Fitting an antibody to the strands and loops of a plant cupin

An exposed protein strand poses an awkward chemical problem: its backbone needs precisely aimed hydrogen bonds, while its side chains can be greasy, polar or charged within a few residues. The site here, on an (S)-ureidoglycine aminohydrolase cupin domain-containing protein from flowering plants, combines such strands with polar loops.

Target sequence: MFVWGCSPGKYQLKFDAQETCYLLRGKVKVYRKNSSEMISEFGAGDLVILPEGLSCTWDVSVAVDKHYKFESSSSS

Starting antibody Fv: VH: QVQLVQSGAEVKKPGASVKVSCKASGYTFTDYAINWMRQAPGQGLEWMGWIGSGGGDATYADKFQGRVTFTLDTSISTAYMELSRLRSDDTAVYYCARDDELGYNYFAYWGQGTLVTVSS VL: DVVMTQSPLSLPVTLGQPASISCRSSQSLVDPYDKNYLHWYLQKPGQSPQLLIYLASNRASGVPDRFSGSGSGTDFTLKISRVEAEDVGVYYCMQGFRYPYTFGQGTKLEIK

Predicted structure:
């Protein structure tokens, strides 16, 4: 289980493995990289699955604190 | 070989517009976004935004929103940057650069630059 | 905006000696995969910028191994183990993590 956070802003993220994350705090709109296509929106209390290989922009309107883990990583 | 070849230098008066071209070769043009940067004389680099390869989507840095427009002509593998209502402080070398293939937002391939001079 | 602060801004170096350039960001550049979206470029006199280092520590294709990058979060360093005449130019760090992408002010490396 990992912890990560960021302030409001637009962040460029690439998910090298499938990630399951739980937002403790935050409000995020997710756009496909190099596109105006919004593919997800979530906030505090949401459990989110982010697929392996996803390249996207996180448009963060409320600062994020999240707990997360990777699927199909080593058996830890 | 990936190459980005830009149009030649321009001299403009305040209030005019300029359109800089960036012709790509050596890769599948529609697979990668084109980013635009500028560099005022004796100054550092400034990111202006990007245009998406296949959909024509663009993102502009807030500073340039409303004055800059990015377009593509995919039939000739060419990206364009048009800056309107030019001011003397828009004098700069303008660069196009291709997005990286790994998705980490670095630029391995740059055009040669286009000097735009704005003077009365 | 993420402010990228380089030091020194002017770096005179004797040929064959090491050089070190610092880059500090006003916000963390690390993603959940421990990737730091910090990149280094060299702009030689009269040329376009060329990529040296991506993701803080990876050398770009064709870049000599005397160049190395390190750091994490907000503090990053570019090192040249032995400066050569061809290394003259302005070095820029850049963050590709949060819009707008931003560059440091540049560090001008000169042979003294």
């Amino acid at each position: 289980m990992f912890v990560w956070g960021c302030s409001p802003g637009k962040y460029q993220l690439k998910f090298d493995a499938q990630e399951t994350c739980y937002l403790l705090r935050g409000k995020v709109k997710v756009y496909r990289k190099n596109s105006s296509e919004m593919i997800s929106e979530f906030g505090a209390g949401d459990l989110v699955i982010l697929p392996e290989g996803l390249s996207c922009t996180w448009d963060v309107s409320v600062a994020v604190d999240k707990h997360y883990k990777f699927e199909s990583s080593s058996s830890s | 070989q990936v190459q980005l070849v830009q149009s030649g230098a321009e001299v403009k008066k305040p209030g005019a517009s300029v359109k800089v071209s960036c012709k790509a070769s050596g890769y599948t043009f529609t697979d990668y976004a084109i980013n635009w940067m500028r560099q005022a004389p004796g100054q550092g680099l400034e990111w202006m935004g990007w245009i998406g390869s296949g959909g024509g989507d663009a993102t502009y840095a807030d500073k340039f929103q409303g004055r800059v427009t990015f377009t593509l002509d995919t039939s000739i593998s060419t990206a364009y940057m048009e800056l309107s209502r030019l001011r003397s402080d828009d004098t700069a070398v303008y660069y196009c650069a291709r997005d990286d293939e790994l998705g980490y937002n670095y630029f391995a391939y740059w055009g040669q630059g286009t000097l735009v001079t704005v003077s009365s | 905006d993420v402010v990228m602060t380089q030091s020194p801004l002017s770096l005179p170096v004797t040929l064959g000696q090491p050089a070190s350039i610092s880059c500090r960001s006003s916000q963390s550049l690390v993603d959940p995969y421990d990737k730091n979206y910090l990149h280094w470029y060299l702009q030689k006199p009269g040329q376009s910028p060329q990529l040296l280092i991506y993701l803080a520590s990876n050398r770009a294709s064709g870049v000599p191994d005397r160049f190395s990058g390190s750091g994490s979060g907000t503090d990053f360093t570019l090192k040249i183990s032995r400066v050569e005449a061809e290394d003259v130019g302005v070095y820029y760090c850049m963050q590709g993590f949060r819009y707008p992408y931003t560059f440091g002010q540049g560090t001008k490396l000169e042979i003294k």

All structures and binding outcomes here are computed estimates, and none has been measured. Antibody residues carry HC or LC for heavy or light chain, numbered sequentially along each; residues without a label belong to the target. Each trial modifies the template, meaning the best design so far.

Q: Trial 1 is LC p.Val30Ile + LC p.Tyr33His + LC p.Arg98Asp. The valine's backbone hydrogen-bonds to Trp4, the tyrosine rests against Phe15, Asp16 and Phe70, and the arginine contacts Pro8 and Tyr11. How does the variant compare?

A: It probably underperforms the template. No reliable bound arrangement emerges, so the cause is unclear.

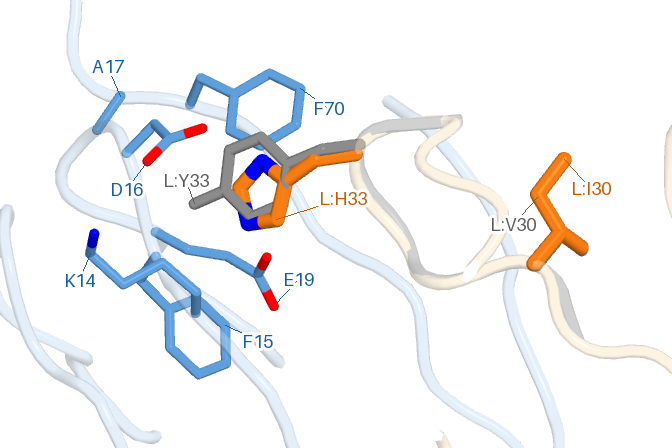
LC p.Val30Ile + LC p.Tyr33His near target Phe15, Asp16 and Phe70, with old side chains gray, new ones orange and target residues blue. These views use one predicted model apiece and draw its polar contacts as dashes; the text follows the consensus of the predictions, so the two can differ.

Q: Trial 2 is HC p.Asp57Asn + HC p.Gly103Lys + LC p.Arg98Phe. The aspartate hydrogen-bonds to Ser36, the glycine grazes Lys14, Lys33 and Ser55, and the arginine lies against Tyr11. True or false: binding loosens?

A: True, in the prediction. The new contacts are uncertain, though a lysine placed near two target lysines may be repelled.

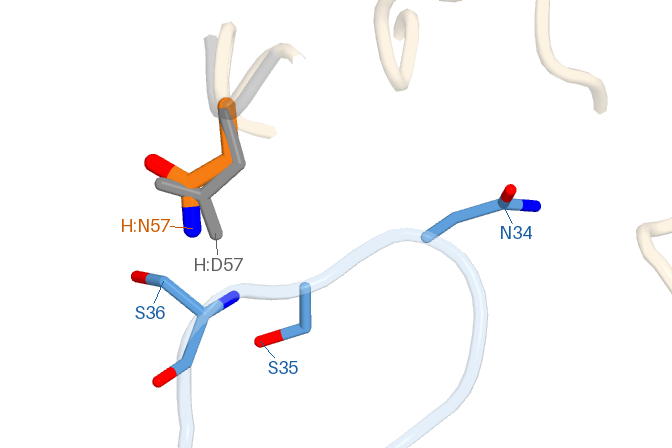
HC p.Asp57Asn, overlaid on the template's pose, beside target Asn34, Ser35 and Ser36.

Q: Trial 3 is HC p.Asn105Tyr + LC p.Arg98Met + LC p.Tyr99Trp. The original residues respectively contact Gln12 and Lys33, Pro8 and Tyr11, and Lys10 and Gln12. Beneficial, detrimental or neutral?

A: Detrimental, as modelled. Two larger rings might crowd Gln12, but there is no dependable structure to confirm it.

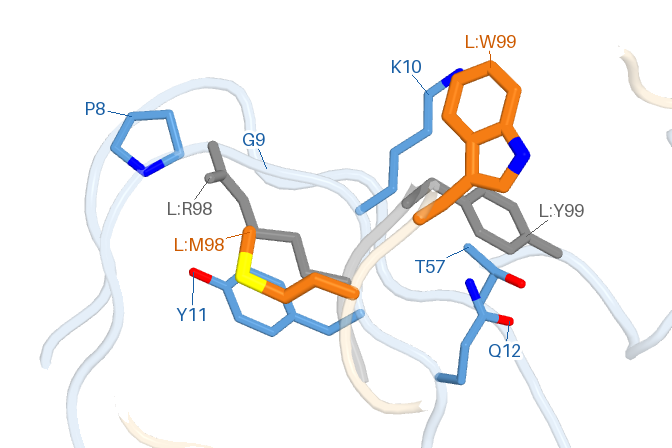
LC p.Arg98Met + LC p.Tyr99Trp along target Pro8 through Gln12.

Q: Trial 4 is HC p.Gly103Phe + LC p.Tyr37Pro + LC p.Tyr101Gly. HC Gly103 and LC Tyr37 both brush Lys14, while LC Tyr101 leans on Gln12. Is the interaction likely to be reinforced?

A: No, likely undermined. The complex is unresolved; replacing tyrosines with proline and glycine could disturb the shape of the binding loops.

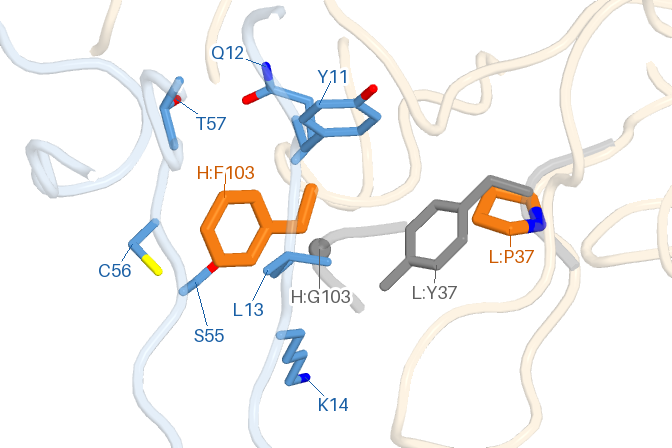
HC p.Gly103Phe + LC p.Tyr37Pro, overlaid on the template's pose, near target Gln12, Lys14 and Ser55.

Q: Trial 5 is HC p.Gly55Ser + HC p.Leu102Asp + LC p.Arg98Gln. The glycine has no lasting contact, the leucine's backbone bonds to Lys14, and the arginine bonds to the Pro8 backbone. Is this variant a worse binder?

A: No, it is predicted to be about equivalent, and the template stays. HC Ser55 hydrogen-bonds to the Asn34 backbone, HC Asp102 keeps the backbone bond, and LC Gln98 bonds to Tyr11 instead of Pro8. Losses elsewhere, including the bond from HC Tyr104 to Asp16, may offset the gains.

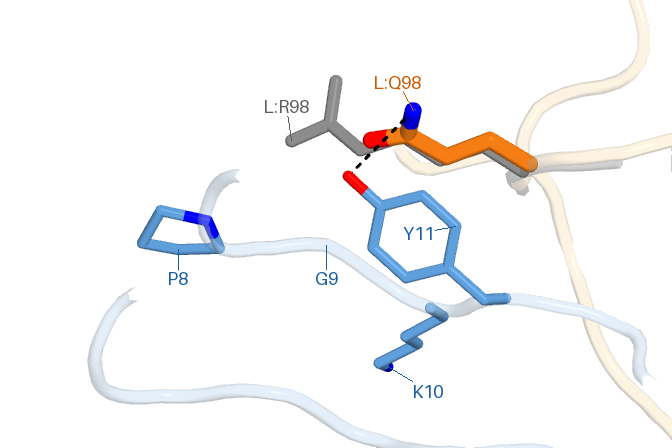
LC p.Arg98Gln beside target Pro8 and Tyr11.

Q: Trial 6 is LC p.Tyr33Met. This tyrosine, in the first light-chain binding loop, covers Phe15, Asp16 and Phe70 and hydrogen-bonds to the Ala17 backbone. What's the verdict?

A: Favourable: predicted binding improves greatly, and this becomes the template. Methionine gives up the hydrogen bond but nestles against all four residues. Nearby, LC Pro32 gains contact with Lys66, and LC Tyr37 bonds to the Lys14 backbone. A flexible, nonpolar side chain may fit this partly aromatic patch better than a rigid ring, letting the surrounding loop settle.

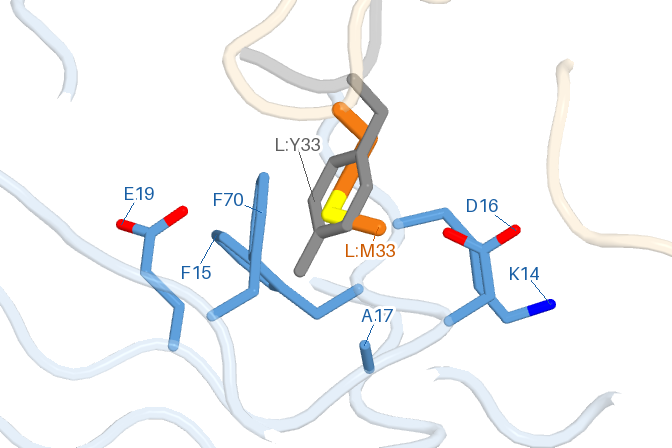
LC p.Tyr33Met among target Phe15, Asp16, Ala17 and Phe70.

Q: Trial 7 is HC p.Tyr104Glu + LC p.Pro32Tyr + LC p.Tyr37Gln. HC Tyr104 hydrogen-bonds to Asp16, the proline sits against Trp4, Lys66 and Tyr68, and LC Tyr37 holds the Lys14 backbone. How does this affect the binder?

A: It probably falls short of the template. HC Glu104 brings negative charge close to Asp16, LC Tyr32 finds new neighbours but leaves Tyr68, and LC Gln37 makes no consistent contact. Repulsion and lost bonds plausibly outweigh new backbone bonds to Lys33 and Ser55.

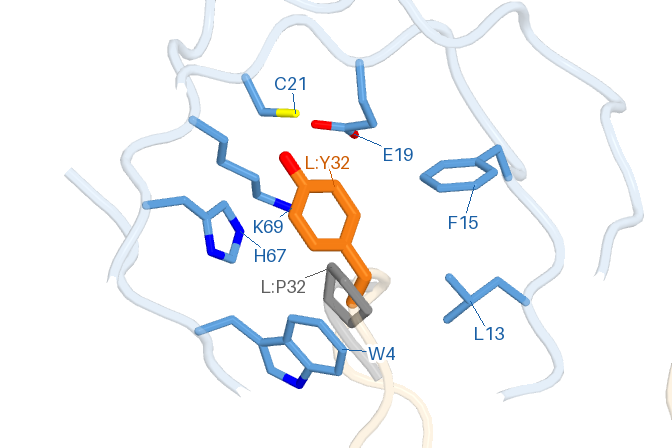
LC p.Pro32Tyr near target Trp4, Leu13, Phe15 and His67.

Q: Trial 8 is HC p.Ala58Thr + HC p.Glu101Asp + LC p.Asp34Gly. All three positions lie in binding loops without steadily touching the target. True or false: the variant binds less tightly?

A: False; it is predicted to bind more tightly, and all three substitutions join the template. The new residues make no steady contact either, but HC Tyr104 now presses on Asp16 and HC Asn105 bonds to the Gln12 backbone. An indirect effect on loop shape is possible, with no single substitution isolated.

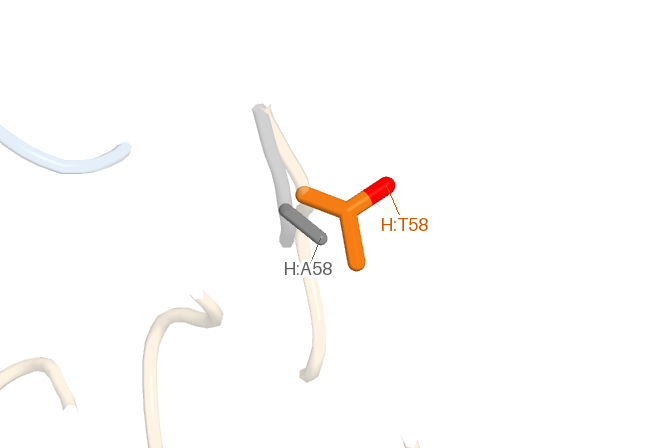
HC p.Ala58Thr, with no target residue close enough to be drawn.

Q: Trial 9 is HC p.Tyr104Glu + LC p.Phe97Leu + LC p.Tyr99Phe. The outgoing residues respectively engage Lys14 and Asp16, Tyr11 through Leu13, and Lys10 and Gln12. Which label fits: beneficial, detrimental or neutral?

A: Strongly detrimental, by prediction. Backbone bonds to the strand survive, but LC Leu97 misses Leu13, and LC Phe99 lacks the hydroxyl that bonds to Gln12. HC Glu104 again faces Asp16. Each may contribute.

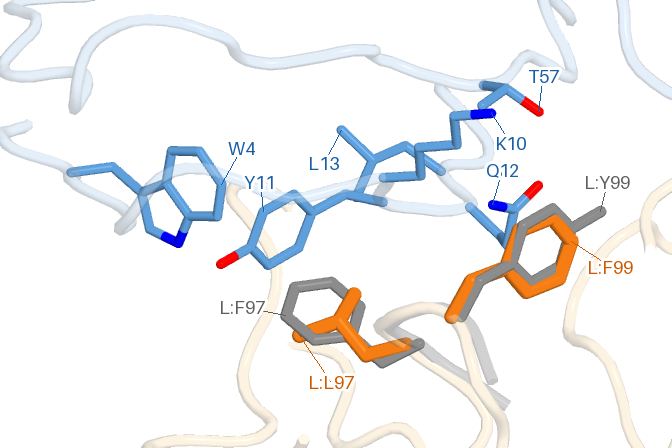
LC p.Phe97Leu + LC p.Tyr99Phe along target Lys10 through Leu13.

Q: Trial 10 is HC p.Ala33His + HC p.Asp99Tyr + LC p.Tyr99Lys. The alanine touches Asn34, the aspartate forms a salt bridge with Lys33, and LC Tyr99 lies along Lys10 and Gln12. Should this strengthen the interaction?

A: No, it is expected to weaken greatly. No trustworthy pose results, but removing a salt bridge and setting lysine beside Lys10 are plausible costs.

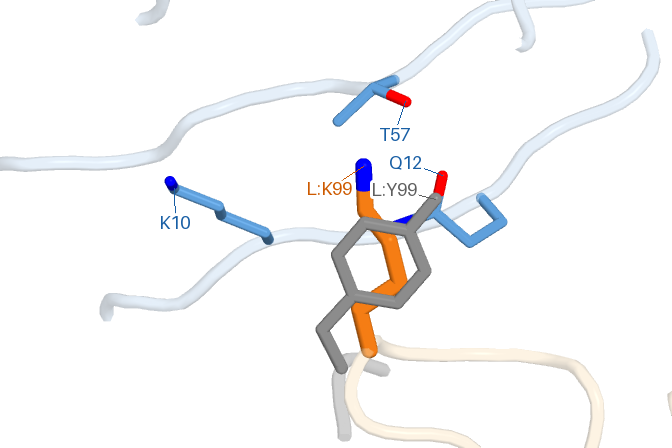
LC p.Tyr99Lys, overlaid on the template's pose, near target Lys10, Gln12 and Thr57.

Q: Trial 11 is HC p.Leu102Ser + LC p.Met33Tyr + LC p.Tyr99Glu. The leucine's backbone bonds to Lys14, the methionine covers the Phe70 patch, and LC Tyr99 meets Lys10 and Gln12. Is binding worse?

A: Yes, far worse as computed. HC Ser102 only skims Lys14, and LC Glu99 keeps its hydrogen bonds but loses packing against Gln12. LC Tyr33 recovers its Ala17 bond, yet trial 6 suggests that this reversal is part of the loss.

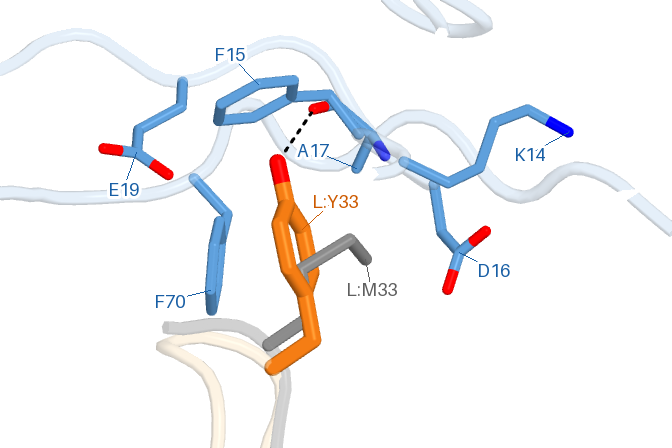
LC p.Met33Tyr beside target Phe15, Ala17 and Phe70.

Q: Trial 12 is LC p.Met33Asn + LC p.Phe97Arg + LC p.Arg98Leu. The methionine touches Phe15 and Phe70, the phenylalanine Tyr11 and Leu13, and LC Arg98 bonds to Pro8 and Tyr11. What's the verdict here?

A: Unfavourable, with much weaker predicted binding. The antibody cannot be placed with confidence; asparagine and arginine may suit those greasy surfaces poorly.

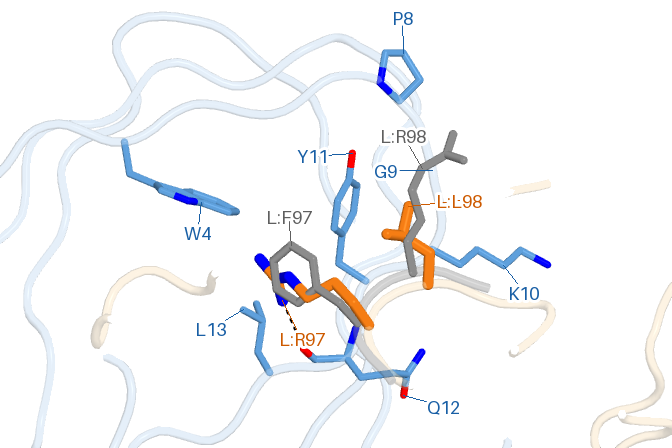
LC p.Phe97Arg + LC p.Arg98Leu near target Trp4, Tyr11 and Leu13.

Q: Trial 13 is HC p.Gly103Trp + LC p.Met33Tyr + LC p.Tyr37Lys. The glycine grazes Lys14, the methionine rests on the Phe70 patch, and LC Tyr37 bonds to the Lys14 backbone. How does it measure up?

A: It probably trails the template by a wide margin. The geometry is uncertain, but added bulk and positive charge near Lys14 could compound the loss of methionine.

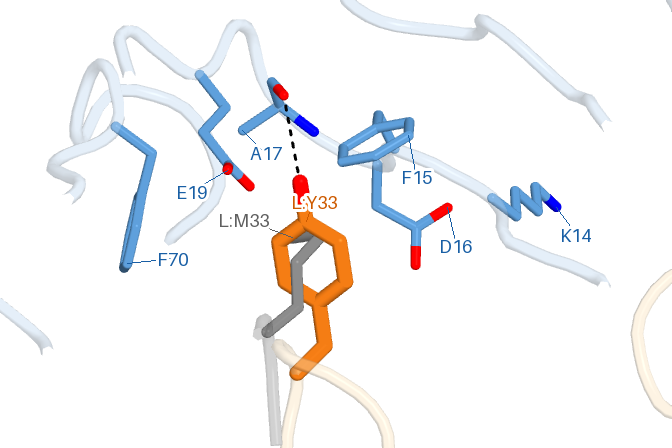
LC p.Met33Tyr near target Lys14, Asp16 and Phe70.

Q: Trial 14 is HC p.Asp57Gln + LC p.Phe97Met + LC p.Arg98Leu. The aspartate holds Ser35 and Ser36, the phenylalanine covers Tyr11 and Leu13, and the arginine bonds to Pro8 and Tyr11. True or false: the grip weakens?

A: True, and the predicted drop is large. LC Met97 preserves its predecessor's contacts, while LC Leu98 keeps only the Tyr11 packing. HC Gln57 leaves both serines, and contacts with Lys33 and Asn34 disappear elsewhere, suggesting a loosened hold on that target loop.

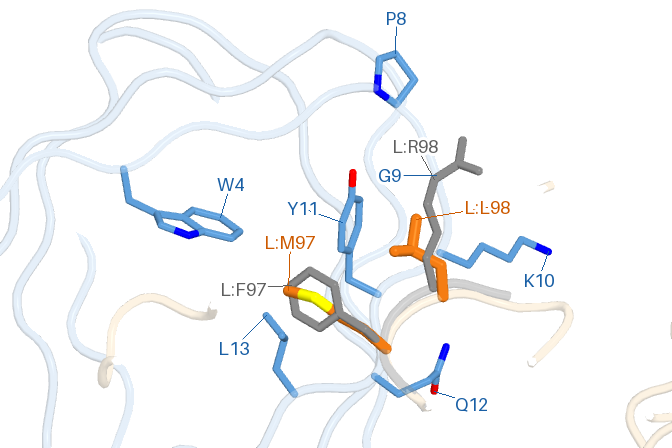
LC p.Phe97Met + LC p.Arg98Leu along target Pro8 through Leu13.

Q: Trial 15 is HC p.Asp99Tyr + LC p.Gly96Gln + LC p.Phe97Trp. The aspartate engages Lys33 and Asn34, the glycine just reaches Gln12, and the phenylalanine lies over Tyr11 and Leu13. Beneficial, detrimental or neutral?

A: Highly detrimental in the model, with no convincing bound structure. Three larger side chains may crowd the interface, and tyrosine cannot replace the salt bridge.

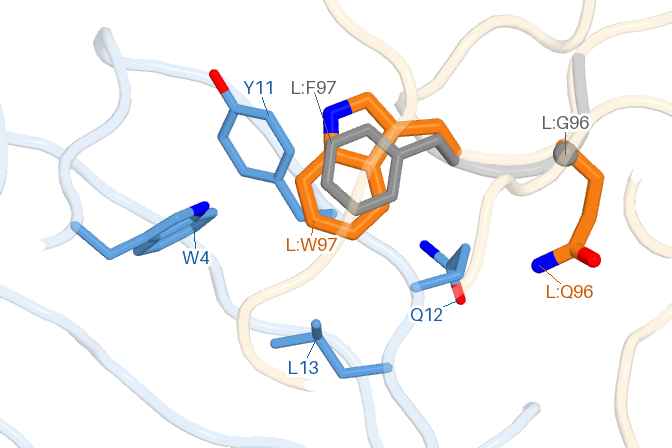
LC p.Gly96Gln + LC p.Phe97Trp beside target Trp4, Tyr11, Gln12 and Leu13.

Q: Trial 16 is HC p.Ala33Gly + LC p.Phe97Leu + LC p.Tyr99Glu. The template residues respectively rest against Asn34, Tyr11 and Leu13, and Lys10 and Gln12. Is the interaction likely to be reinforced?

A: No, likely undermined severely. HC Gly33 loses Asn34 and LC Leu97 again misses Leu13, although LC Glu99 retains its position's contacts. HC Asp99 also releases Lys33 and Asn34, so damage on both chains may add up.

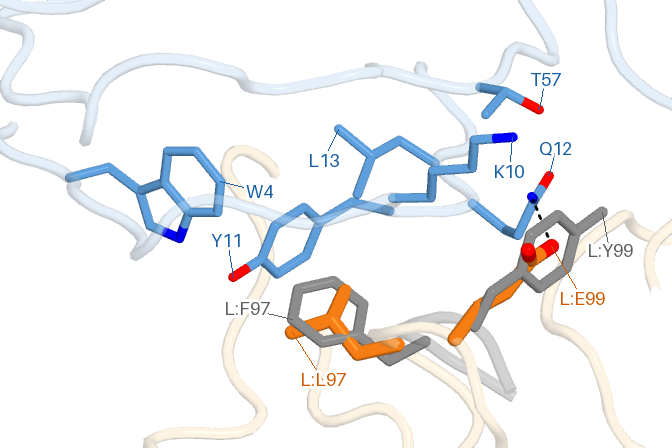
LC p.Phe97Leu + LC p.Tyr99Glu along target Lys10 through Leu13.

Q: Trial 17 is HC p.Gly55Ser + LC p.Gln27Tyr + LC p.Arg98Leu. The glycine has no stable contact, the glutamine brushes Ser7 and Tyr11, and the arginine bonds to Pro8 and Tyr11. Is the variant worse than the template?

A: No, it is predicted to be better, and all three substitutions are kept. HC Ser55 bonds to the Asn34 backbone. LC Tyr27 hydrogen-bonds to Ser7 and Tyr11 and leans on the latter, while LC Leu98 covers Gly9 and Tyr11. Together these gains may outweigh the lost arginine bonds, a bond to Ser36 and a salt bridge from HC Asp100 to Lys33.

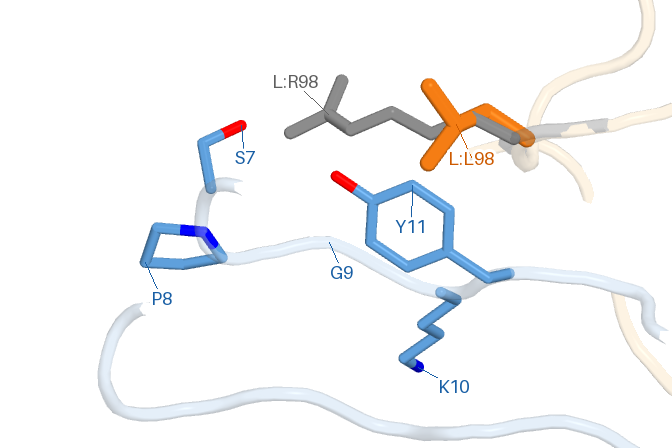
LC p.Arg98Leu near target Ser7, Gly9 and Tyr11.

The best design combines the substitutions of trials 6, 8 and 17. It is predicted to bind far better than the start, with a confidently modelled interface.

Final design: VH: QVQLVQSGAEVKKPGASVKVSCKASGYTFTDYAINWMRQAPGQGLEWMGWIGSGSGDTTYADKFQGRVTFTLDTSISTAYMELSRLRSDDTAVYYCARDDDLGYNYFAYWGQGTLVTVSS VL: DVVMTQSPLSLPVTLGQPASISCRSSYSLVDPMGKNYLHWYLQKPGQSPQLLIYLASNRASGVPDRFSGSGSGTDFTLKISRVEAEDVGVYYCMQGFLYPYTFGQGTKLEIK

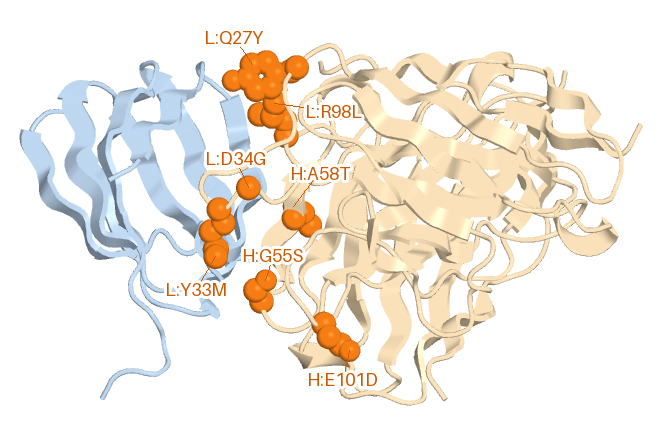
The final complex, with the target pale blue, the binder pale orange and side chains that differ from the start as orange spheres.

What does this target want? Along its Lys10 to Lys14 strand, the predictions favour backbone hydrogen bonds supported by aromatic side chains at LC Phe97 and LC Tyr99. Beside Asp16 and Phe70, they favour flexible, nonpolar LC Met33 over tyrosine, the only preference tested alone. Around Tyr11, the favoured combination includes a hydrogen-bonding ring at LC Tyr27 and nonpolar LC Leu98, while compact LC Pro32 fits against Trp4 and Tyr68.

The polar regions are best served, as modelled, by complementary partners: positive LC Lys35 and hydrogen-bonding HC Tyr104 for Asp16, negative HC Asp99 for Lys33, and short side chains at HC Ala33, HC Ser55 and HC Asp57 for Asn34 through Ser36. The predictions disfavour an acid facing Asp16, bulk in place of HC Gly103, and replacing HC Asp99, LC Phe97 or LC Tyr99, though each of these warnings rests on substitutions made in combination.